Variants of an antibody Fv against an EfeO-type cupredoxin-like protein

The starting design is an antibody Fv modelled against the strands and loops of an EfeO-type cupredoxin-like domain-containing protein from Pseudomonadota. Every structure and binding outcome here is computed, not measured.

Target: MTFPKILAVAFATAVLAGAAQAADLPTFQLEMADGVLKPSRIEVPAGQRIKIEVRNTGRGAVEFESVQLRKEKVLAPGAESFVVIAPLSPGEYKFFDDFHQQAQGVIVAK

Starting design: VH: QVQLVQSGAEVKKPGASVKVSCKASGYTSPTDVIHWVRQAPGQGLEWMGRILLGYDNTKYAPRLQDRVTMTRDTSTSTVYMELSSLRSEDTAVYYCARRDKYSMGYWGQGTTVTVSS VL: DVVMTQSPLSLPVTLGQPASISCKSSQSLDDSNGYSTLNWFQQRPGQSPRRLIYWLDDRDSGVPDRFSGSGSGTDFTLKISRVEAEDVGVYYCMQKYGQLFTFGQGTRLEIK

Computed backbone of the complex, before any changes:
Amino acid sequence: MTFPKILAVAFATAVLAGAAQAADLPTFQLEMADGVLKPSRIEVPAGQRIKIEVRNTGRGAVEFESVQLRKEKVLAPGAESFVVIAPLSPGEYKFFDDFHQQAQGVIVAK
Amino acid sequence: QVQLVQSGAEVKKPGASVKVSCKASGYTSPTDVIHWVRQAPGQGLEWMGRILLGYDNTKYAPRLQDRVTMTRDTSTSTVYMELSSLRSEDTAVYYCARRDKYSMGYWGQGTTVTVSS
Amino acid sequence: DVVMTQSPLSLPVTLGQPASISCKSSQSLDDSNGYSTLNWFQQRPGQSPRRLIYWLDDRDSGVPDRFSGSGSGTDFTLKISRVEAEDVGVYYCMQKYGQLFTFGQGTRLEIK
């Protein structure tokens, strides 16, 4: 049974391939529209880089903001953008629309 | 490089209005946030409000909201702060500041407004 | 309304010595994860304000490493490890709560 050595080589190759470009990251969708967040709760895997794609489908400007993650991004109506988030410890990470502050959300890393 | 250039000094009488301009240069975006902050002689800084450069999205300090109006001209990357019903205590230097990293990262040179009879 | 209270209001310092400026808020500035967004500004005589510190403890571009910010809850501090002549001026803390911004009343740093 020589598979353990082959698995170790495949594991090293998979680890190098796992240093993926931003387009290959686990990706989550967020729609922001005039004070509404869809979804308001985003569950993500802990311990790995992730990408959140943000779309403004409303008529006014919005701002994705997270103090803890030190992310802020203003989006014009109809704009699309994204943020890449470094590996998170398990926990909750608040975000909100700073232009509609009642619009509160949470990223939950598990 | 971002620069903010404000209009020149103003002298006004009580009861009048003043309109101060702030022109943003360098790379700008319609979603840029411009704050207004004033400072009376020998006093500290007082936040007045903020506006987006390209949209009618404003927030005013509650103490001033009945007298302050902020507007913009997106084609010239210019914002305006108008303060009405002027009083002598409105004598101050008026600053515009561009948001960067959550707060006022770049400041204009200031505009002196003197309210006297 | 959040009230920001600085102490001392006047701070005479000998060149080369450390300086410490306190800023206290009337309510906690921490989010549910213990992070706060306190900022520090410097205003030299006759100049516009200049940001020193944002997001509690990040130095702005071009700010010397002798400046540092710290704190949590209601108690925040700006430290200057070795005061230099160009540090003369007034220092302001500032907080954001909701979409409202509030400055402290200022601390005047002078060389004695």
């Amino acid at each position: 049974m020589t598979f353990p050595k082959i698995l170790a080589v495949a594991f090293a190759t998979a680890v190098l391939a796992g240093a993926a470009q931003a387009a290959d990251l686990p990706t989550f969708q967020l729609e922001m529209a005039d004070g509404v967040l869809k979804p308001s709760r985003i569950e993500v895997p802990a311990g790995q880089r992730i990408k959140i794609e943000v779309r403004n489908t409303g008529r006014g400007a919005v701002e994705f903001e997270s103090v803890q993650l030190r992310k802020e991004k203003v989006l014009a109506p109809g704009a699309e953008s994204f943020v890449v988030i470094a590996p998170l410890s398990p926990g909750e990470y608040k975000f909100f629309d700073d232009f509609h502050q009642q619009a509160q959300g949470v990223i939950v890393a598990k | 490089q971002v620069q903010l250039v404000q209009s020149g000094a103003e002298v006004k009488k009580p009861g009048a209005s003043v309109k101060v301009s702030c022109k943003a240069s360098g790379y700008t975006s319609p979603t840029d946030v411009i704050h207004w902050v004033r400072q009376a002689p020998g006093q500290g800084l007082e936040w007045m409000g903020r506006i987006l450069l390209g949209y009618d999205n404003t927030k005013y300090a509650p103490r001033l909201q009945d007298r302050v109006t902020m507007t913009r001209d997106t084609s010239t990357s210019t914002v305006y702060m108008e303060l009405s019903s002027l009083r002598s205590e409105d004598t101050a230097v008026y600053y515009c500041a561009r948001r960067d990293k959550y707060s006022m990262g770049y400041w204009g040179q200031g505009t002196t407004v003197t309210v006297s009879s | 309304d959040v009230v920001m209270t600085q102490s001392p209001l006047s701070l005479p310092v000998t060149l080369g010595q450390p300086a410490s400026i306190s800023c206290k808020s009337s309510q906690s500035l921490d989010d549910s994860n213990g992070y706060s967004t306190l900022n520090w500004f410097q205003q030299r005589p006759g100049q516009s304000p200049r940001r020193l510190i944002y997001w509690l403890d990040d130095r702005d571009s071009g700010v010397p490493d002798r400046f540092s910010g710290s704190g949590s809850g209601t108690d925040f501090t700006l430290k200057i490890s070795r005061v230099e002549a160009e540090d003369v001026g007034v220092y302001y803390c500032m907080q954001k709560y909701g979409q409202l911004f509030t400055f402290g009343q200022g601390t005047r740093l002078e060389i004695k």

Numbering is sequential along each chain. Binder residues are marked VH or VL, and unmarked residues are the target's. VH covers the nonpolar Val74, Ala76, Pro77 and Phe99 and forms salt bridges with Glu63 and Glu72. VL lies against Val67 and Gln68 and pairs charges with Glu65, Arg70 and Asp98. Each variant is compared with the parent sequence, the best design so far.

Problem. VH Thr31 rests on Val74 and Ala76. What does tyrosine in its place do to predicted affinity?

Solution. It lowers predicted affinity sharply, and no reliable pose emerges. The ring is probably too bulky for a spot that fits threonine.

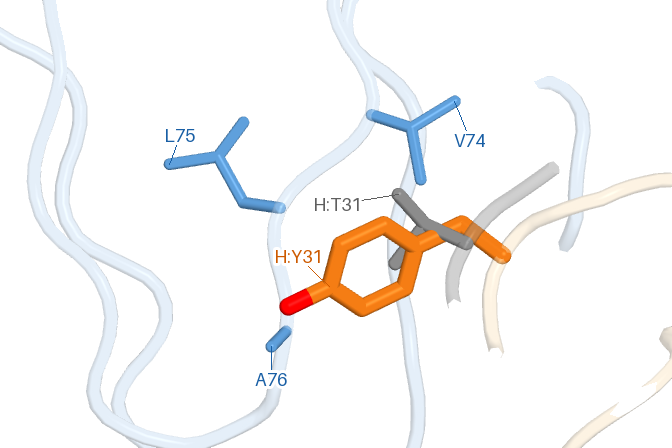
Tyrosine in place of VH Thr31 near Val74 and Ala76, with the old side chain gray, the new one orange and target residues blue. Each close-up shows one of several predicted models, with close polar atoms joined by dashes; the text counts only contacts that most of the models share.

Problem. VH Leu52 packs against Phe99. Is isoleucine in its place harmful or helpful to the modelled complex?

Solution. Harmful, and the pose becomes uncertain. The two are equal in size, so branching nearer the backbone may spoil the fit.

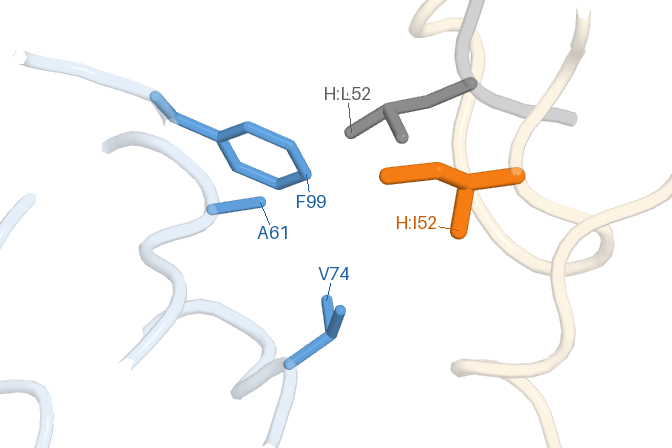
Isoleucine in place of VH Leu52, near Ala61, Val74 and Phe99.

Problem. VL Lys96 forms salt bridges with Glu65 and Asp98. Is complex formation favoured or disfavoured by serine in its place?

Solution. Strongly disfavoured, in the prediction. No dependable pose results, but short, neutral serine presumably leaves both acids without their partner.

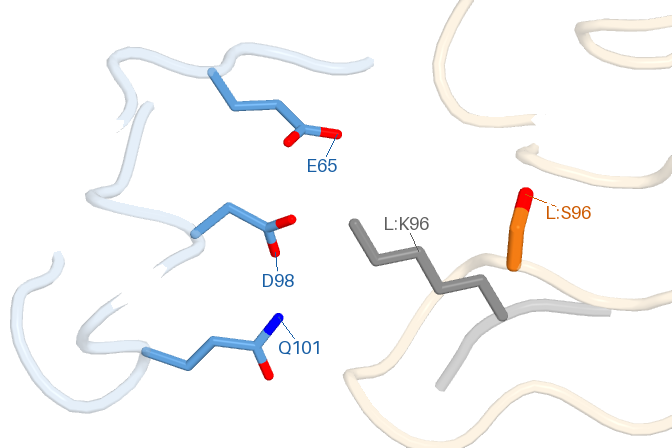
Serine in place of VL Lys96, overlaid on the parent pose near Glu65 and Asp98.

Problem. VL Trp55 lies against Arg70, with a backbone hydrogen bond, while VL Gly98 grazes Asp98 and Gln101. Is predicted binding better with glutamate in place of the tryptophan and leucine in place of the glycine, or not?

Solution. Not better. It is predicted to be worse, with unresolved contacts. Lost aromatic packing is a plausible cause, though the swaps cannot be separated.

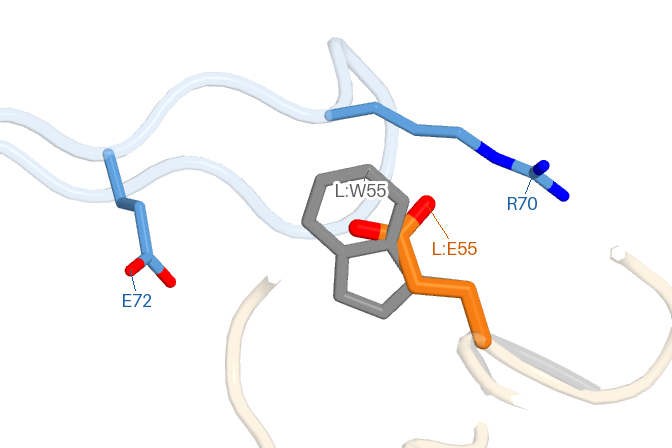
Glutamate in place of VL Trp55, overlaid on the parent pose near Arg70 and Glu72.

Problem. VH Tyr55 covers Ala76 and Pro77, and VL Asp58 pairs with Arg70. With threonine and asparagine in their respective places, is the variant expected to bind less well than the parent sequence?

Solution. Yes, far less well, and the model cannot place it reliably. Losing the ring, the charge or both could be responsible.

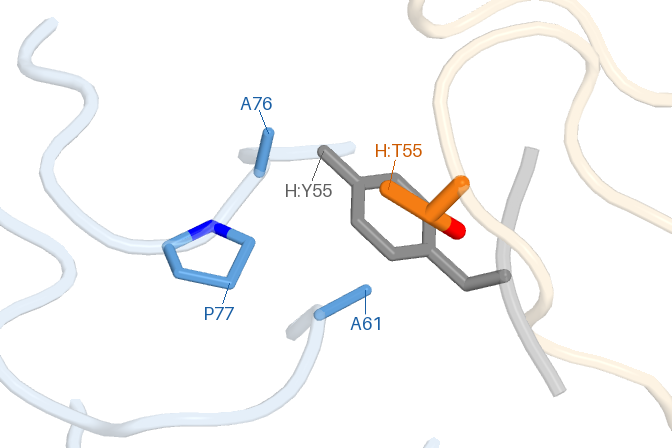
Threonine in place of VH Tyr55, near Ala76 and Pro77.

Problem. VH Thr31 contacts Val74 and Ala76, and VL Trp55 contacts Arg70. State how tryptophan in place of the former and glutamate in place of the latter alter the interaction.

Solution. The predicted interaction is greatly diminished, with no settled pose. Crowding in VH and lost packing in VL may both contribute.

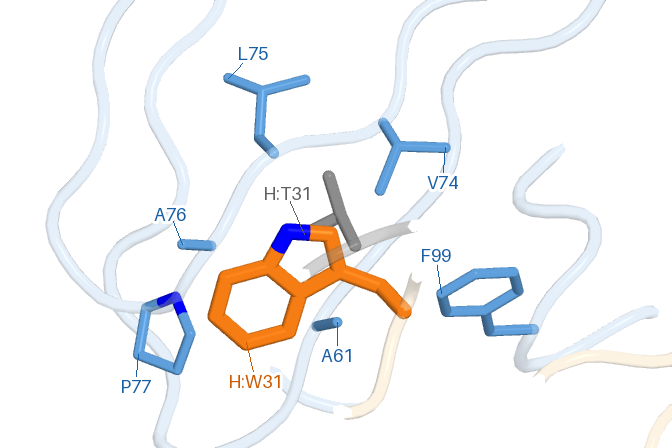
Tryptophan in place of VH Thr31, near Val74, Ala76 and Pro77.

Problem. VH Arg50 only brushes Phe99. What does asparagine in its place do to affinity?

Solution. It lowers predicted affinity and leaves the pose in doubt. So slight a contact does not explain the loss.

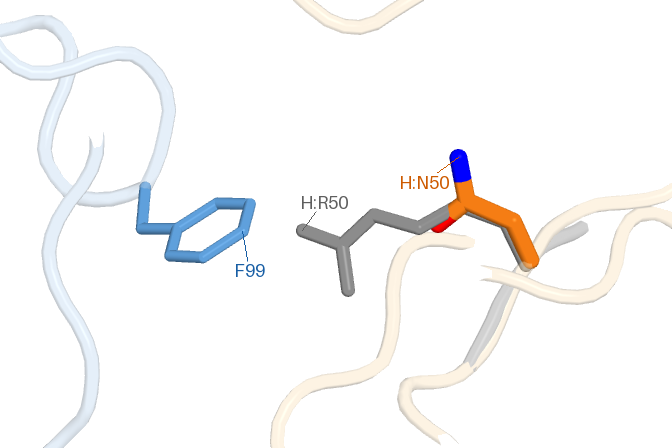
Asparagine in place of VH Arg50, near Phe99.

Problem. VH Gly105 has no lasting target contact, and VL Tyr35 leans on Gln68. Are alanine and lysine in their respective places harmful or helpful to the modelled complex?

Solution. Helpful, and both enter the parent sequence. VH Ala105 stays off the target, VL Lys35 skims Val67, and VL Asn33 gains packing against Lys94. The VL loop may settle differently, but neither swap can be credited alone.

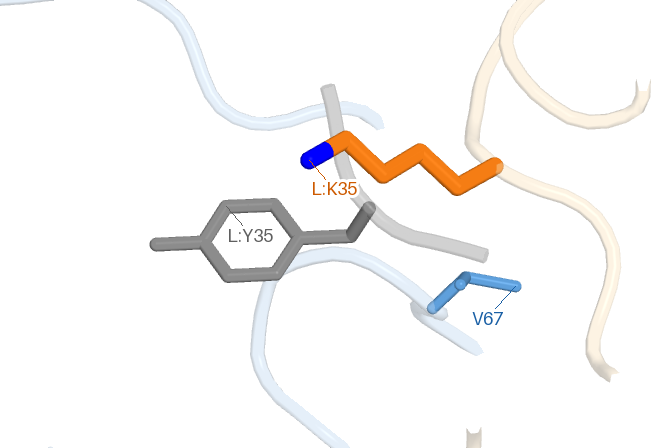
Lysine in place of VL Tyr35 near Val67, with the earlier binder overlaid on the new pose.

Problem. VH Val33 makes no consistent contact. Is complex formation favoured or disfavoured by isoleucine in its place?

Solution. Favoured in the model, and the swap is kept. VH Ile33 packs against Phe99, so its extra carbon probably closes a small nonpolar gap.

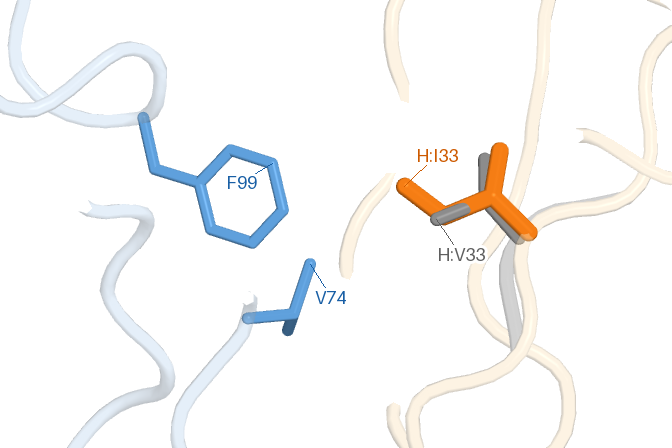
Isoleucine in place of VH Val33, near Val74 and Phe99.

Problem. VL Asp31 lacks a steady contact, while VL Gln99 hydrogen-bonds to the Asp98 backbone and rests on Gln101. Is binding better with glutamine in place of VL Asp31 and asparagine in place of VL Gln99, or not?

Solution. Predicted binding is about unchanged, so neither is kept. VL Gln31 merely grazes Lys94, and VL Asn99 preserves both contacts, suggesting that either amide serves.

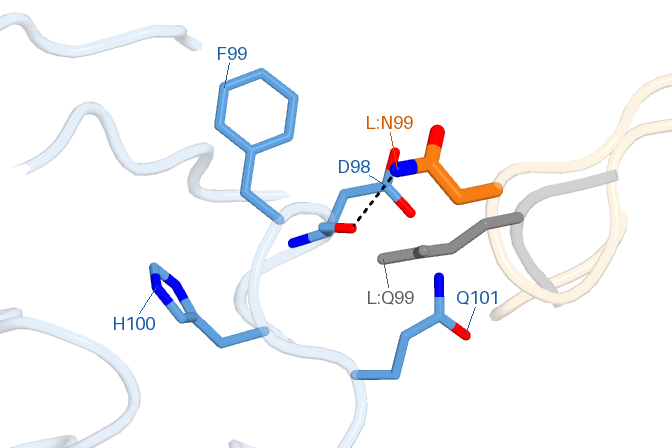
Asparagine in place of VL Gln99, near Asp98 and Gln101.

Problem. VH Tyr102 makes a backbone hydrogen bond with Glu72, VL Trp55 now lies on Arg70 and Glu72, and VL Gly98 brushes Asp98 and Gln101. With isoleucine in place of the first and tyrosine in place of the other two, does the variant bind less well than the parent sequence?

Solution. No, it is predicted to bind better, and all three carry forward. VH Ile102 packs against Glu65. VL Tyr55 covers Val67 and Arg70, makes a backbone hydrogen bond with Arg70 and also hydrogen-bonds to Glu72. VL Tyr98 meets Phe96 and Gln101 and hydrogen-bonds to Gln104. Any of these could underlie the gain.

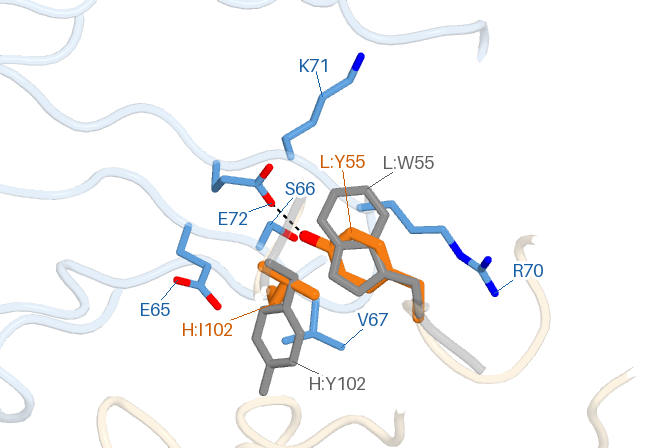
Tyrosine in place of VL Trp55 and isoleucine in place of VH Tyr102, near Glu65, Val67, Arg70 and Glu72.

Problem. VH Tyr27 has no regular contact, and VH Arg99 forms a salt bridge with Glu63. State how isoleucine and tyrosine in their respective places alter the interaction.

Solution. The computed interaction is greatly diminished. VH Ile27 stays off the target, while VH Tyr99 packs and hydrogen-bonds with Glu72. Losing the salt bridge probably outweighs this and some added VL packing, though the other swap could disturb its loop.

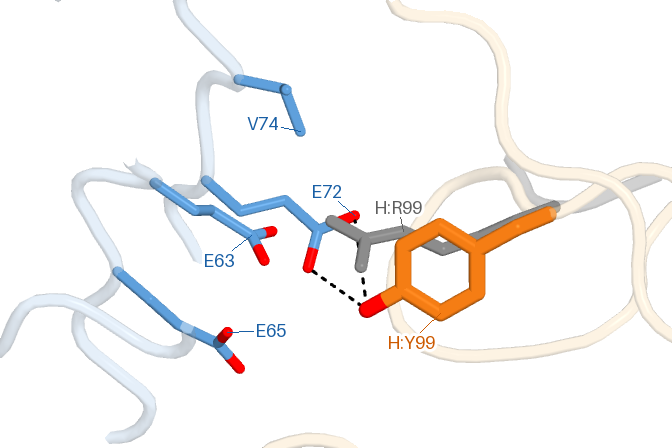
Tyrosine in place of VH Arg99, near Glu63, Glu65 and Glu72.

Problem. VH Asp100 has no stable contact, and VL Tyr55 engages Val67, Arg70 and Glu72. What do glutamate and tryptophan in their respective places do to affinity?

Solution. Nothing meaningful; predicted affinity holds steady and the parent sequence stands. VH Glu100 skims Glu72, and VL Trp55 loses only the hydrogen bond to it. New Glu72 contacts from VH Arg99 and VH Ile102 may compensate.

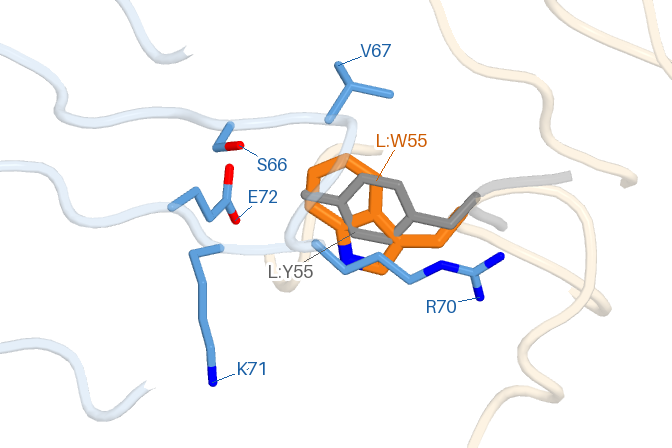
Tryptophan in place of VL Tyr55, near Val67, Arg70 and Glu72.

Problem. VL Tyr55 hydrogen-bonds to Glu72, and VL Tyr98 to Gln104. Is complex formation favoured or disfavoured by tryptophan and phenylalanine in their respective places?

Solution. Neither, by prediction, and the swaps are dropped. Both bonds vanish, as do the Lys94 contacts of VL Asn33. The rings keep their packing, VL Phe98 adds Asp98, and VH again gains contacts with Glu72. The two hydroxyls appear dispensable.

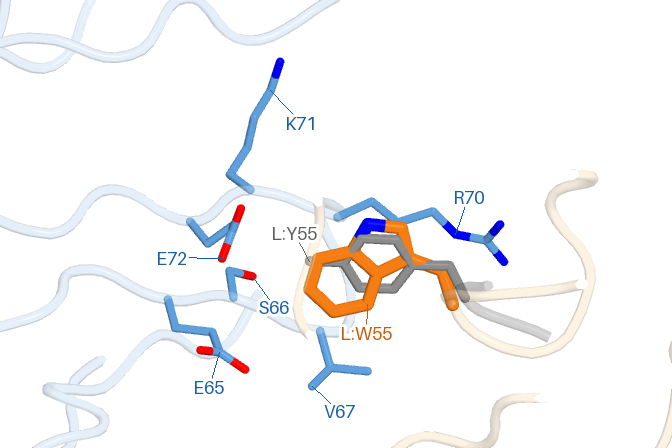
Tryptophan in place of VL Tyr55, near Glu65, Val67, Arg70 and Glu72.

Problem. VH Ile102 rests on Glu65, and VL Tyr55 spans Val67, Arg70 and Glu72. Is binding better with asparagine and threonine in their respective places, or not?

Solution. Predicted binding is far worse. VH Asn102 hydrogen-bonds to Glu65 and Glu72, but VL Thr55 hardly reaches Val67. Despite new packing elsewhere, the salt bridges from VL Asp57 to Arg70 and VL Lys96 to Glu65 disappear. The missing ring may loosen this network, or the asparagine may compete for Glu65.

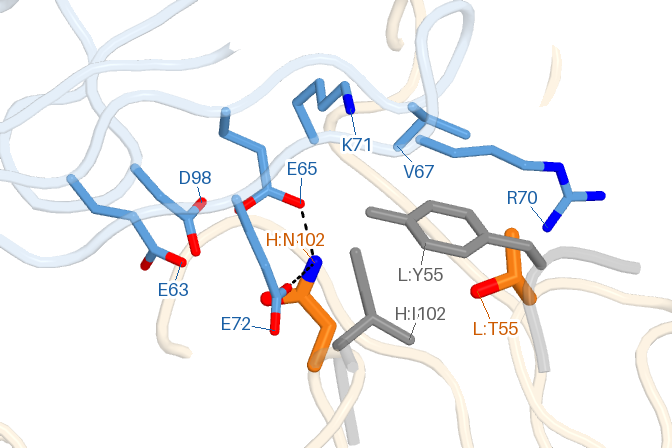
Threonine in place of VL Tyr55 and asparagine in place of VH Ile102, near Glu65, Val67, Arg70 and Glu72.

Problem. VH Leu52 contacts Phe99, VH Arg98 has no steady target partner, and VL Gly34 brushes Val67 and Phe96. With phenylalanine, methionine and isoleucine in their respective places, is the variant expected to bind less well than the parent sequence?

Solution. Yes, much less well. VH Phe52 reaches Ala61, Val74 and Phe99, and VL Ile34 meets Lys94. Although other contacts also form, VH Tyr55 loses Pro77 and VL Asn33 loses Lys94. Added bulk may displace these neighbours, but no single swap can be blamed.

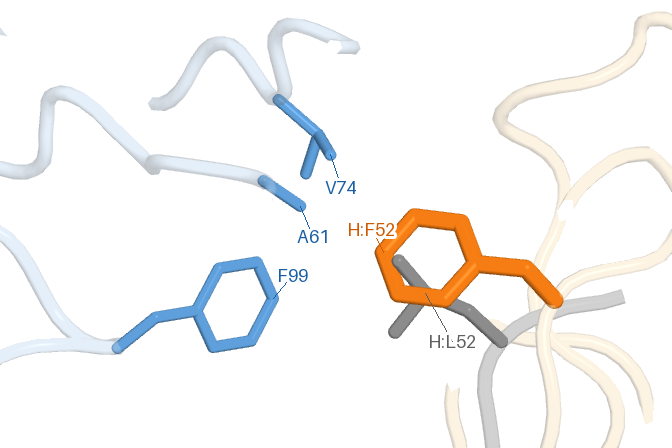
Phenylalanine in place of VH Leu52, near Ala61, Val74 and Phe99.

Problem. VH Asp100 lacks a lasting contact, while VL Tyr98 engages Phe96, Gln101 and Gln104. State how glutamate and glycine in their respective places alter the interaction.

Solution. The predicted interaction is enhanced, and both swaps are kept. VH Glu100 just reaches Glu72, and the restored VL Gly98 grazes Asp98 and Gln101. These sparse contacts do not explain the gain, but the ring is apparently unnecessary.

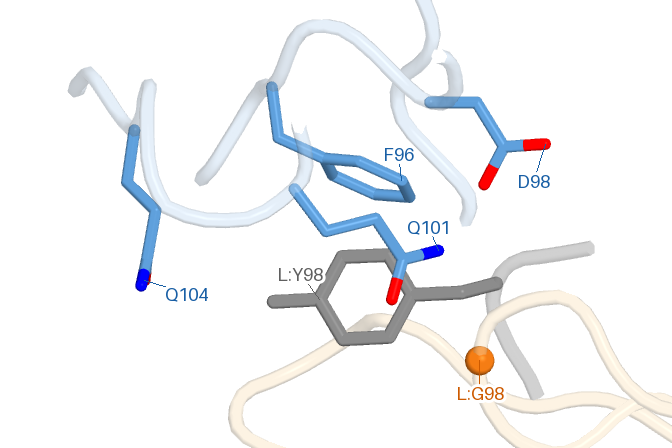
Glycine in place of VL Tyr98, near Phe96, Gln101 and Gln104.

Problem. VL Lys96 still bridges Glu65 and Asp98. What does isoleucine in its place do to affinity?

Solution. It lowers predicted affinity steeply, leaving no trustworthy pose. Polar and nonpolar replacements both fare badly, which points to a need for lysine's charge and reach.

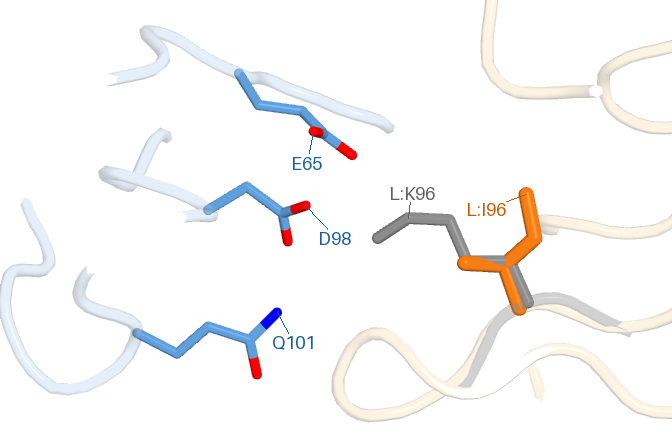
Isoleucine in place of VL Lys96, overlaid on the parent pose near Glu65 and Asp98.

The best design overall is predicted to bind far better than the start. It differs by VH Ile33, VH Glu100, VH Ile102, VH Ala105, VL Lys35 and VL Tyr55. In its confidently modelled interface, VL Lys35 lies against Phe96 and Gln104 and hydrogen-bonds to the Gln101 backbone, while VH Lys101 and VH Ile102 make backbone hydrogen bonds with Glu72.

Final design: VH: QVQLVQSGAEVKKPGASVKVSCKASGYTSPTDIIHWVRQAPGQGLEWMGRILLGYDNTKYAPRLQDRVTMTRDTSTSTVYMELSSLRSEDTAVYYCARREKISMAYWGQGTTVTVSS VL: DVVMTQSPLSLPVTLGQPASISCKSSQSLDDSNGKSTLNWFQQRPGQSPRRLIYYLDDRDSGVPDRFSGSGSGTDFTLKISRVEAEDVGVYYCMQKYGQLFTFGQGTRLEIK

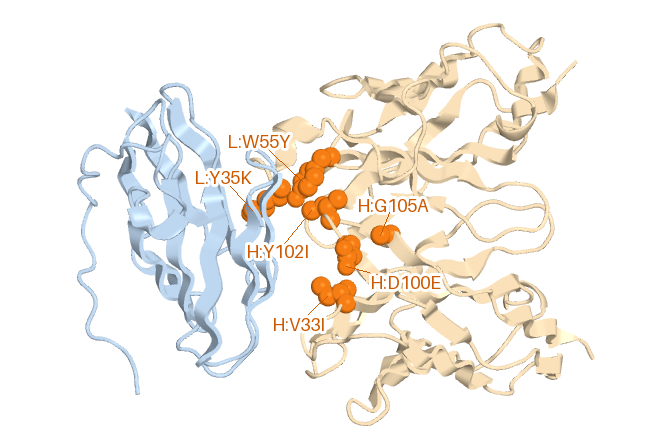
The final complex, with the target pale blue, the binder pale orange and side chains that differ from the start as orange spheres.

Against this target, the predictions favour matched charges. The clearest case is VL Lys96 between Glu65 and Asp98. Combined swaps also support VH Arg99 against Glu63, and VL Asp57 and VL Asp58 against Arg70.

They also favour closely fitted packing: VH Ile33 and VH Leu52 on Phe99, compact VH Thr31 on Val74 and Ala76, and probably the VH Tyr55 ring over Ala76 and Pro77. Tyrosine or tryptophan suits VL position 55 beside Arg70, and either amide suits VL position 99. The things to avoid are large rings at VH position 31, asparagine in place of VH Arg50, neutral replacements for the salt-bridging residues and, on less direct evidence, loss of the ring at VL position 55.